Researcher: The target is the glycine cleavage system H protein from Synechococcus sp.

Target sequence: MALTFPAELRYADSHEYAGPSDEGIKVGISAFAVDQLGDIVFVELPEVGASIEKGSSFGTVESVKAVEEMYAPVSGTVVAANQAVIDTPELLQNDPYQEGWLLKITPADPSQMEQLMDATSYSAKVEGGS

Starting minibinder: SEAERRARRLVELFIRYSEKYYERVRREGVTPESKRAFKNYVEKSLRLVDRILRELPPRIYREHRDRAVRAAEKLIRDKLAQ

Predicted complex (target, then binder):
Amino acid sequence: MALTFPAELRYADSHEYAGPSDEGIKVGISAFAVDQLGDIVFVELPEVGASIEKGSSFGTVESVKAVEEMYAPVSGTVVAANQAVIDTPELLQNDPYQEGWLLKITPADPSQMEQLMDATSYSAKVEGGS
Amino acid sequence: SEAERRARRLVELFIRYSEKYYERVRREGVTPESKRAFKNYVEKSLRLVDRILRELPPRIYREHRDRAVRAAEKLIRDKLAQ
Repeated sequence: MALTFPAELRYADSHEYAGPSDEGIKVGISAFAVDQLGDIVFVELPEVGASIEKGSSFGTVESVKAVEEMYAPVSGTVVAANQAVIDTPELLQNDPYQEGWLLKITPADPSQMEQLMDATSYSAKVEGGS
Repeated sequence: SEAERRARRLVELFIRYSEKYYERVRREGVTPESKRAFKNYVEKSLRLVDRILRELPPRIYREHRDRAVRAAEKLIRDKLAQ
């Protein structure tokens, strides 16, 4: 089964995404990352108002297989954290892009989006990588 | 041990997120529906934690499973008895 990677999002090497939303920049993890994790048990996210720095951990995902840190794809201030995912982690498993977004942030440096991969480049990397 | 550290972390996360869930229930309104949702959250989370714990050495599994079960019973009793 082919995984999907929405064209409007931009992707980090560590499998987080950033893209437009109704309230700043939407941040989450890609369908590839979710597929690698398996059943997700806990998602830890920062509080609203927290600052996150590109490349630094902003939270963790605890799954049956592993604990993985999630790294900020761009710097900014958290304006929303998805409580529905915290309460019901399978929302992230089922749809990491619509119901399974993790943060919405006000970006500190919008130009950092240009440093991320577009969907075509990211897809080639994860489907062709080894 | 790494297994012991993971087991302790899982039980701590379980307790912490269950308590945070209930804190929101208190703030937003304690109703029969929100109490049931909280109980369901605790029971679901316990089942998921148990799935991870079963993969650990038997002594660690039994010890931390028992801790998680006691914590779940206490949470449900203490929060839903009101």

Modeller: All structures and binding changes discussed here are computational predictions, not experimental observations.

Researcher: The first design changes the binder's Y to S at position 21, R to W at 24 and Y to N at 41. Would it outcompete the starting design, our reference?

Modeller: No, it is predicted to lose by a wide margin. In the reference, both tyrosines rest against the target's D87, while R24 forms a salt bridge with D87 and touches Q83. The variant has no reliable pose. Shrinking the rings and removing the charge probably strips away the hold on this target helix, though the changes cannot be judged separately.

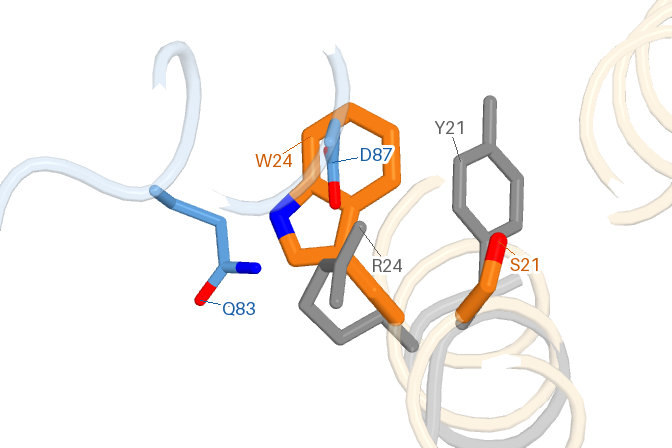
R to W at 24 and Y to S at 21 near target Q83 and D87, overlaid on the reference pose, with old side chains gray, new ones orange and target residues blue. Throughout, dashed lines are the polar contacts of just the one model drawn; a bond that most other predictions lack is treated as absent in the text.

Researcher: Do F to L at 14, K to A at 44 and L to E at 48 give the target a stronger partner?

Modeller: No, a much weaker one is predicted, with no dependable placement. Binder F14 only grazes target F42, K44 pairs with target E90, and L48 lies against target V41. A carboxylate beside that greasy valine is a plausible culprit, but it is not tested alone.

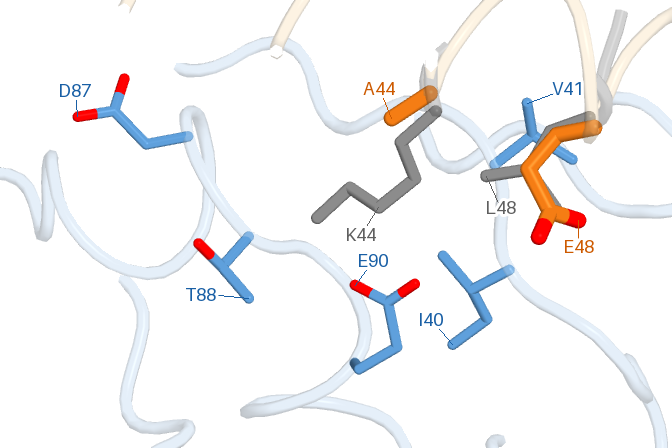
L to E at 48 and K to A at 44, with target V41, D87 and E90.

Researcher: What happens to affinity with R to Q at 67?

Modeller: Predicted affinity holds steady. This position is on the binder's third helix, where neither side chain makes lasting contact with the target.

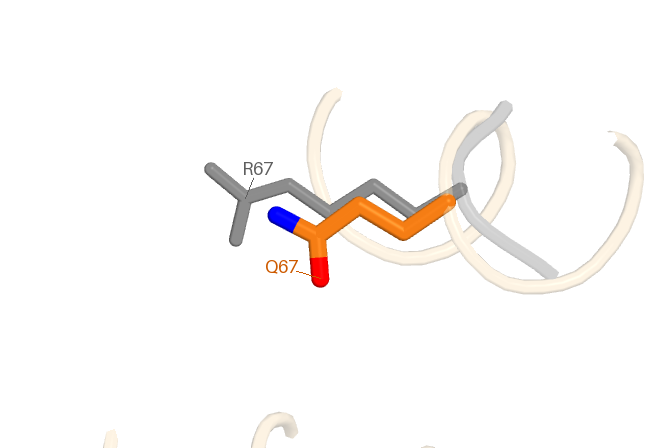
R to Q at 67, with no target residue close enough to draw.

Researcher: How does R to Y at 51 affect the bound state?

Modeller: It is predicted to be destabilised. R51, on the binder's second helix, forms a salt bridge with D39 in a target loop. The variant's pose is uncertain, but neutral tyrosine cannot replace that charge pairing, which may explain the loss.

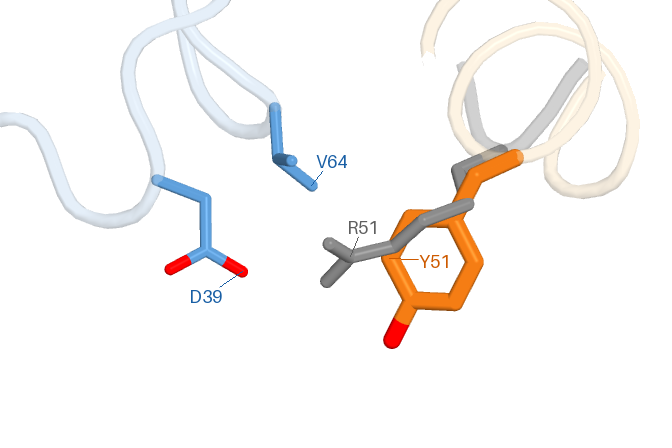
R to Y at 51, with target D39 and V64.

Researcher: Would I to L at 76 outcompete the reference?

Modeller: Plausibly not; they look evenly matched in the predictions. This conservative swap is on the third helix, and neither residue engages the target steadily.

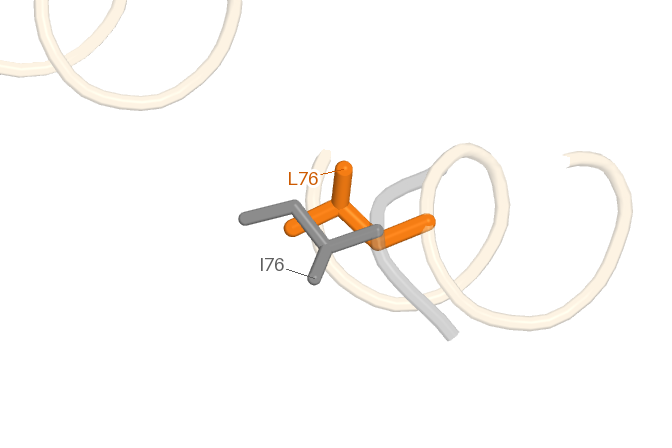
I to L at 76, with no target residue within drawing range.

Researcher: Do Y to D at 17, K to M at 44 and R to Y at 51 make a stronger partner?

Modeller: No, the prediction is a far weaker one, without a convincing pose. Binder Y17 lies against target E44 and I86, so aspartate would trade a broad ring for a negative charge near another acid. The salt bridges to target E90 and D39 also go, and the change at 51 is already unfavorable alone.

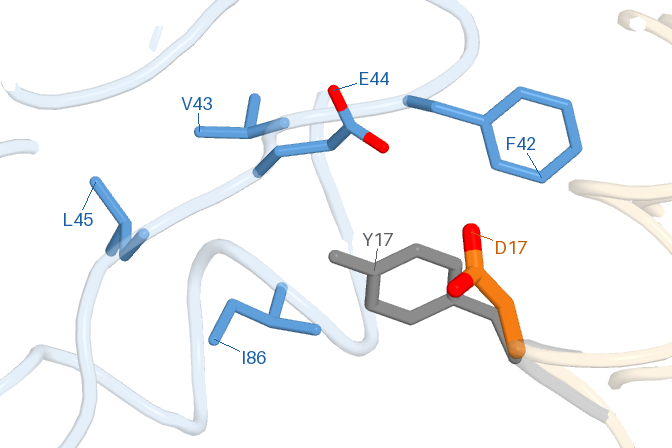
Y to D at 17, overlaid on the reference pose, with target F42, E44 and I86.

Researcher: What does R to A at 36 do to affinity?

Modeller: It is expected to stay about the same. Although position 36 belongs to the second helix, which meets the target, neither arginine nor alanine keeps a contact there.

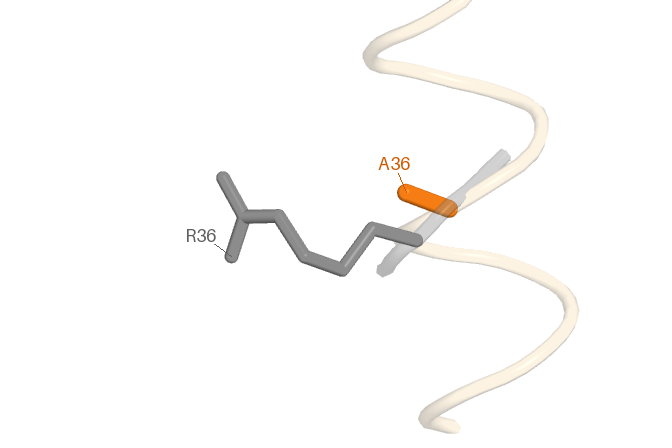
R to A at 36, with no target residue near enough to show.

Researcher: How would you characterise the impact of I to Q at 52?

Modeller: The modelled bound state is greatly destabilised, and the binder finds no clear pose. I52, on the second helix, nestles against target V41 and V64. A polar amide is probably a poor match for these nonpolar side chains.

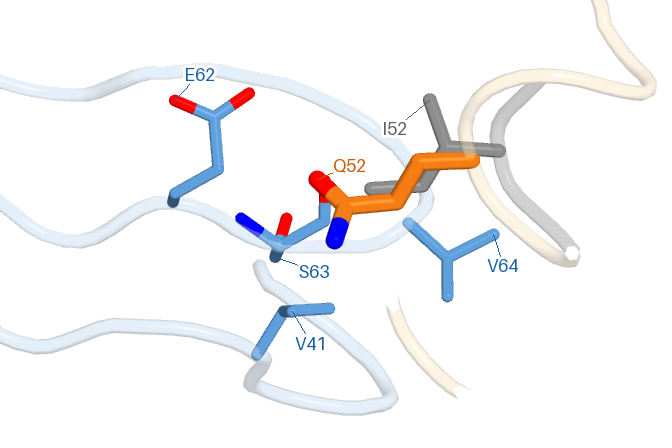
I to Q at 52, overlaid on the reference pose, with target V41 and V64.

Researcher: Would L to Q at 10, L to V at 13 and R to Y at 16 together beat the reference?

Modeller: No, they would plausibly lose badly, and the predicted placement is unreliable. Along the binder's first helix, L10 touches target E62, L13 covers F42 and E44, and R16 forms a salt bridge with E44. Added polarity, shorter reach and lost charge could each contribute.

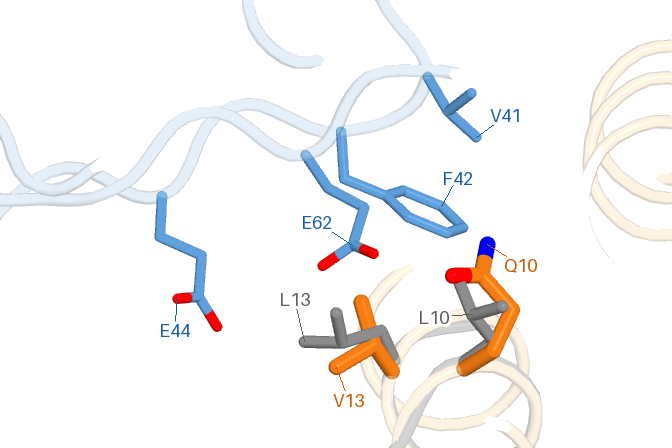
L to V at 13 and L to Q at 10, overlaid on the reference pose, with target V41, F42, E44 and E62.

Researcher: Does the target get a stronger partner from R to K at 9, L to Q at 13 and F to W at 14?

Modeller: No, a much weaker one is computed, again without a settled pose. Binder R9 bridges target E44 and E62; lysine keeps the charge but offers fewer hydrogen bonds. Beside target F42, glutamine adds polarity and tryptophan adds bulk. Which matters most is unresolved.

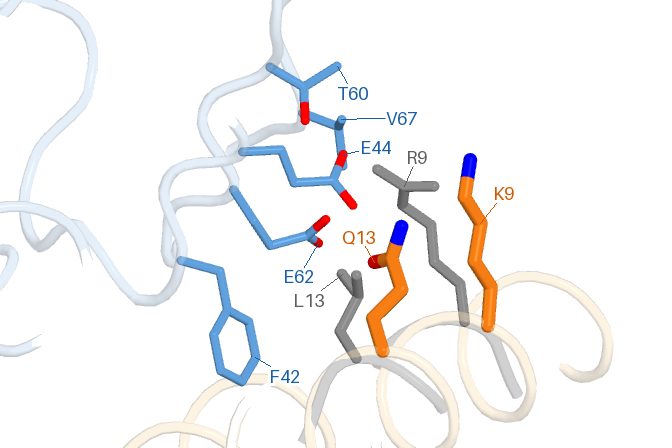
R to K at 9 and L to Q at 13, overlaid on the reference pose, with target F42, E44 and E62.

Researcher: What happens to affinity with Y to T at 21?

Modeller: Predicted affinity falls, and the pose becomes uncertain. Threonine keeps a hydroxyl but probably cannot reach target D87 as the tyrosine ring does. The earlier loss involving serine here fits that reading.

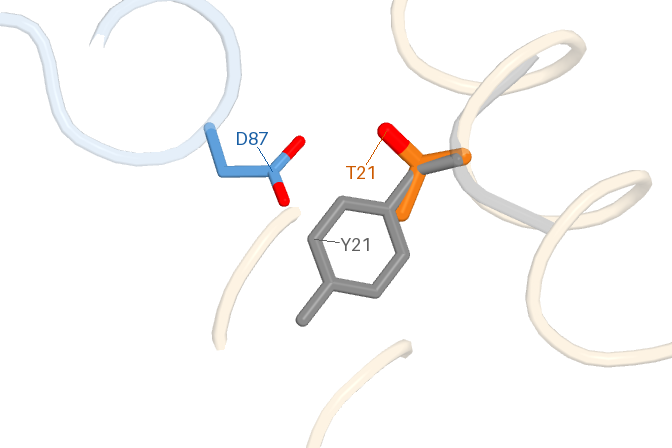
Y to T at 21, with target D87.

Researcher: What is the effect of L to F at 13 on the bound state?

Modeller: It is strongly destabilised in the prediction, with no trustworthy pose. Phenylalanine is still hydrophobic, but may be too bulky against target F42 and E44. The designs carrying valine or glutamine here also lose, alongside other changes, suggesting that leucine's particular shape matters.

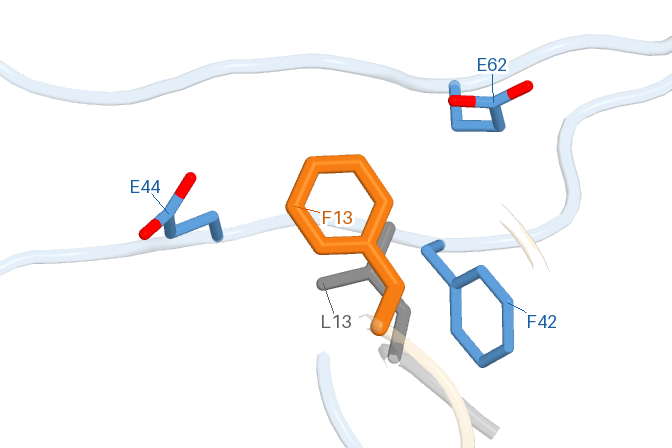
L to F at 13, with target F42, E44 and E62.

Researcher: Would L to V at 10, F to Y at 14 and Y to R at 17 outcompete the reference?

Modeller: No, this design is expected to lose, and its placement is unclear. The changes alter the side chains facing target E62, F42, and E44 with I86, respectively. Arginine could in principle pair with E44, but like aspartate it gives up the ring at 17. That may matter, although neither replacement is tested alone.

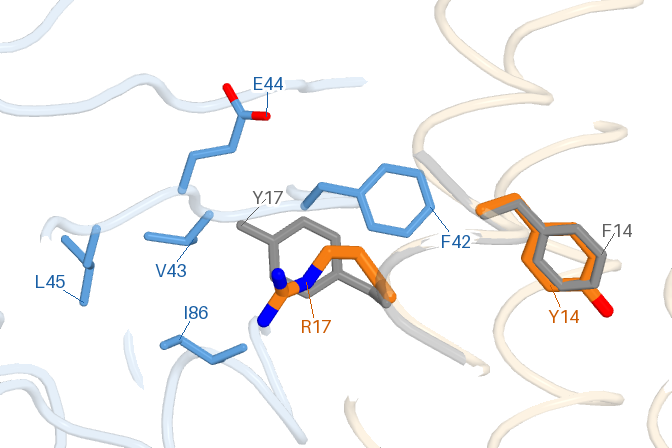
Y to R at 17 and F to Y at 14, overlaid on the reference pose, with target F42, E44 and I86.

Researcher: Do E to R at 28, Y to F at 41 and K to G at 44 make a stronger partner?

Modeller: Yes, a far stronger one is predicted, and it becomes the reference. Binder E28 has no steady contact, whereas R28 forms a salt bridge with target E47. F41 keeps tyrosine's contact with target D87 and also meets F42. G44 gives up the salt bridge to target E90, so that pairing is dispensable here.

The pose also shifts. Binder R9 leaves target E44 and gains a hydrogen bond to the S63 backbone, L10 reaches V41, and L13 meets E62. Binder R6 loses its links to E62 and S63. Better charge matching and closer nonpolar packing may both help, but no single change can take the credit.

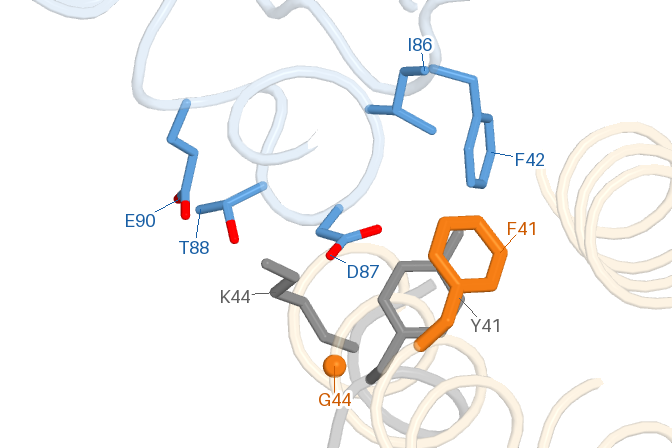
Y to F at 41 and K to G at 44, with target F42, D87 and E90.

Researcher: What happens to affinity on adding V to I at 49 and I to L at 76?

Modeller: Predicted affinity rises, and both changes join the reference. In the shifted pose, neither position holds a target contact before or after. Elsewhere, binder L48 gains contact with target E90, while L10 loses V41. The earlier neutral result at 76 points tentatively to 49, though the background differs. The contacts do not really explain the gain.

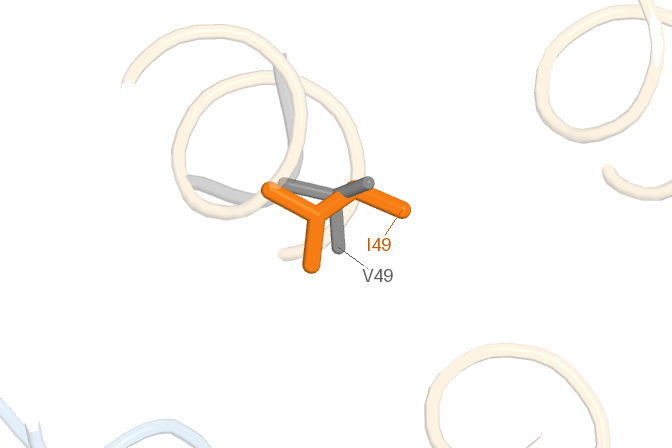
V to I at 49, with no target residue close enough to draw.

Researcher: How does R to I at 6 affect the bound state?

Modeller: It is predicted to be stabilised, so the change is kept. Binder R6, already without its salt bridge, rests against target V64; isoleucine only brushes that valine. Binder R28 also loses a hydrogen bond to target Q83. Removing an unpaired charge beside a nonpolar residue might help, but the contacts show no clear cause.

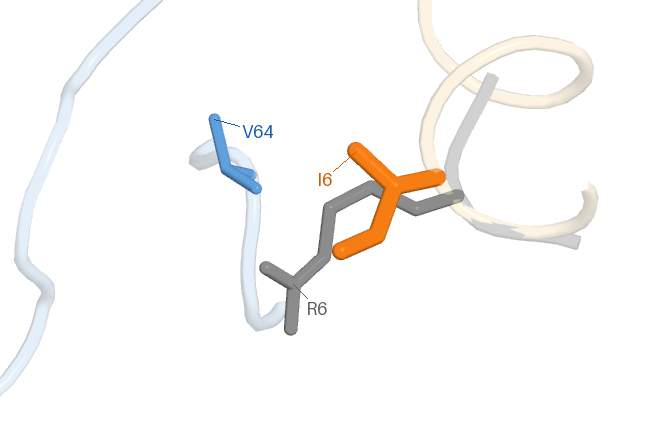
R to I at 6, with target V64.

Researcher: Which design is best overall?

Modeller: This last one, predicted to bind far better than the start, with a confidently modelled interface. It carries I6, R28, F41, G44, I49 and L76.

Final sequence: SEAERIARRLVELFIRYSEKYYERVRRRGVTPESKRAFKNFVEGSLRLIDRILRELPPRIYREHRDRAVRAAEKLLRDKLAQ

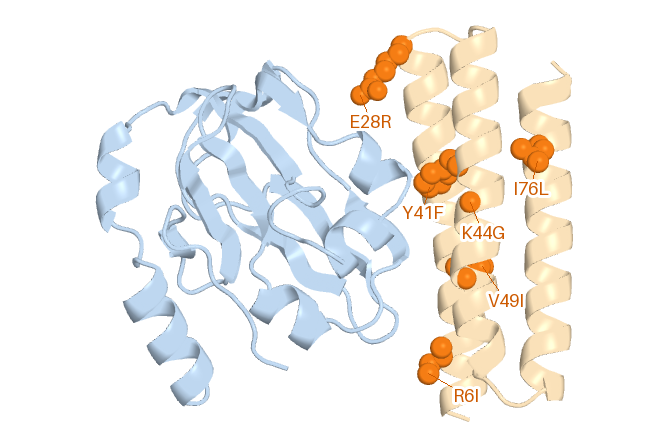
The final complex, with the target pale blue, the binder pale orange and side chains that differ from the start as orange spheres.

Researcher: What does this target want from a binder?

Modeller: The predictions favor a nonpolar center over the target's V41, F42 and V64. In the final design, binder L13, F14, Y17, F41 and S45 surround F42, L10 and L48 cover V41, and I52 meets V64. Tyrosines at 17 and 21 combine packing with hydrogen bonds to target E62 and D87, respectively.

Around that center, the predictions favor positive side chains facing the target's acids. Binder R9 pairs with E62 and also hydrogen bonds to the loop backbone at S63, V64 and A66. Binder K20 now pairs with E44, R27 rather than R28 with E47, and R51 with E90. Binder positions 36, 67 and 76 tolerate the swaps tried. The changes to avoid are a bulky ring at 13, a small side chain at 21, loss of the charge at 51 and a polar residue at 52.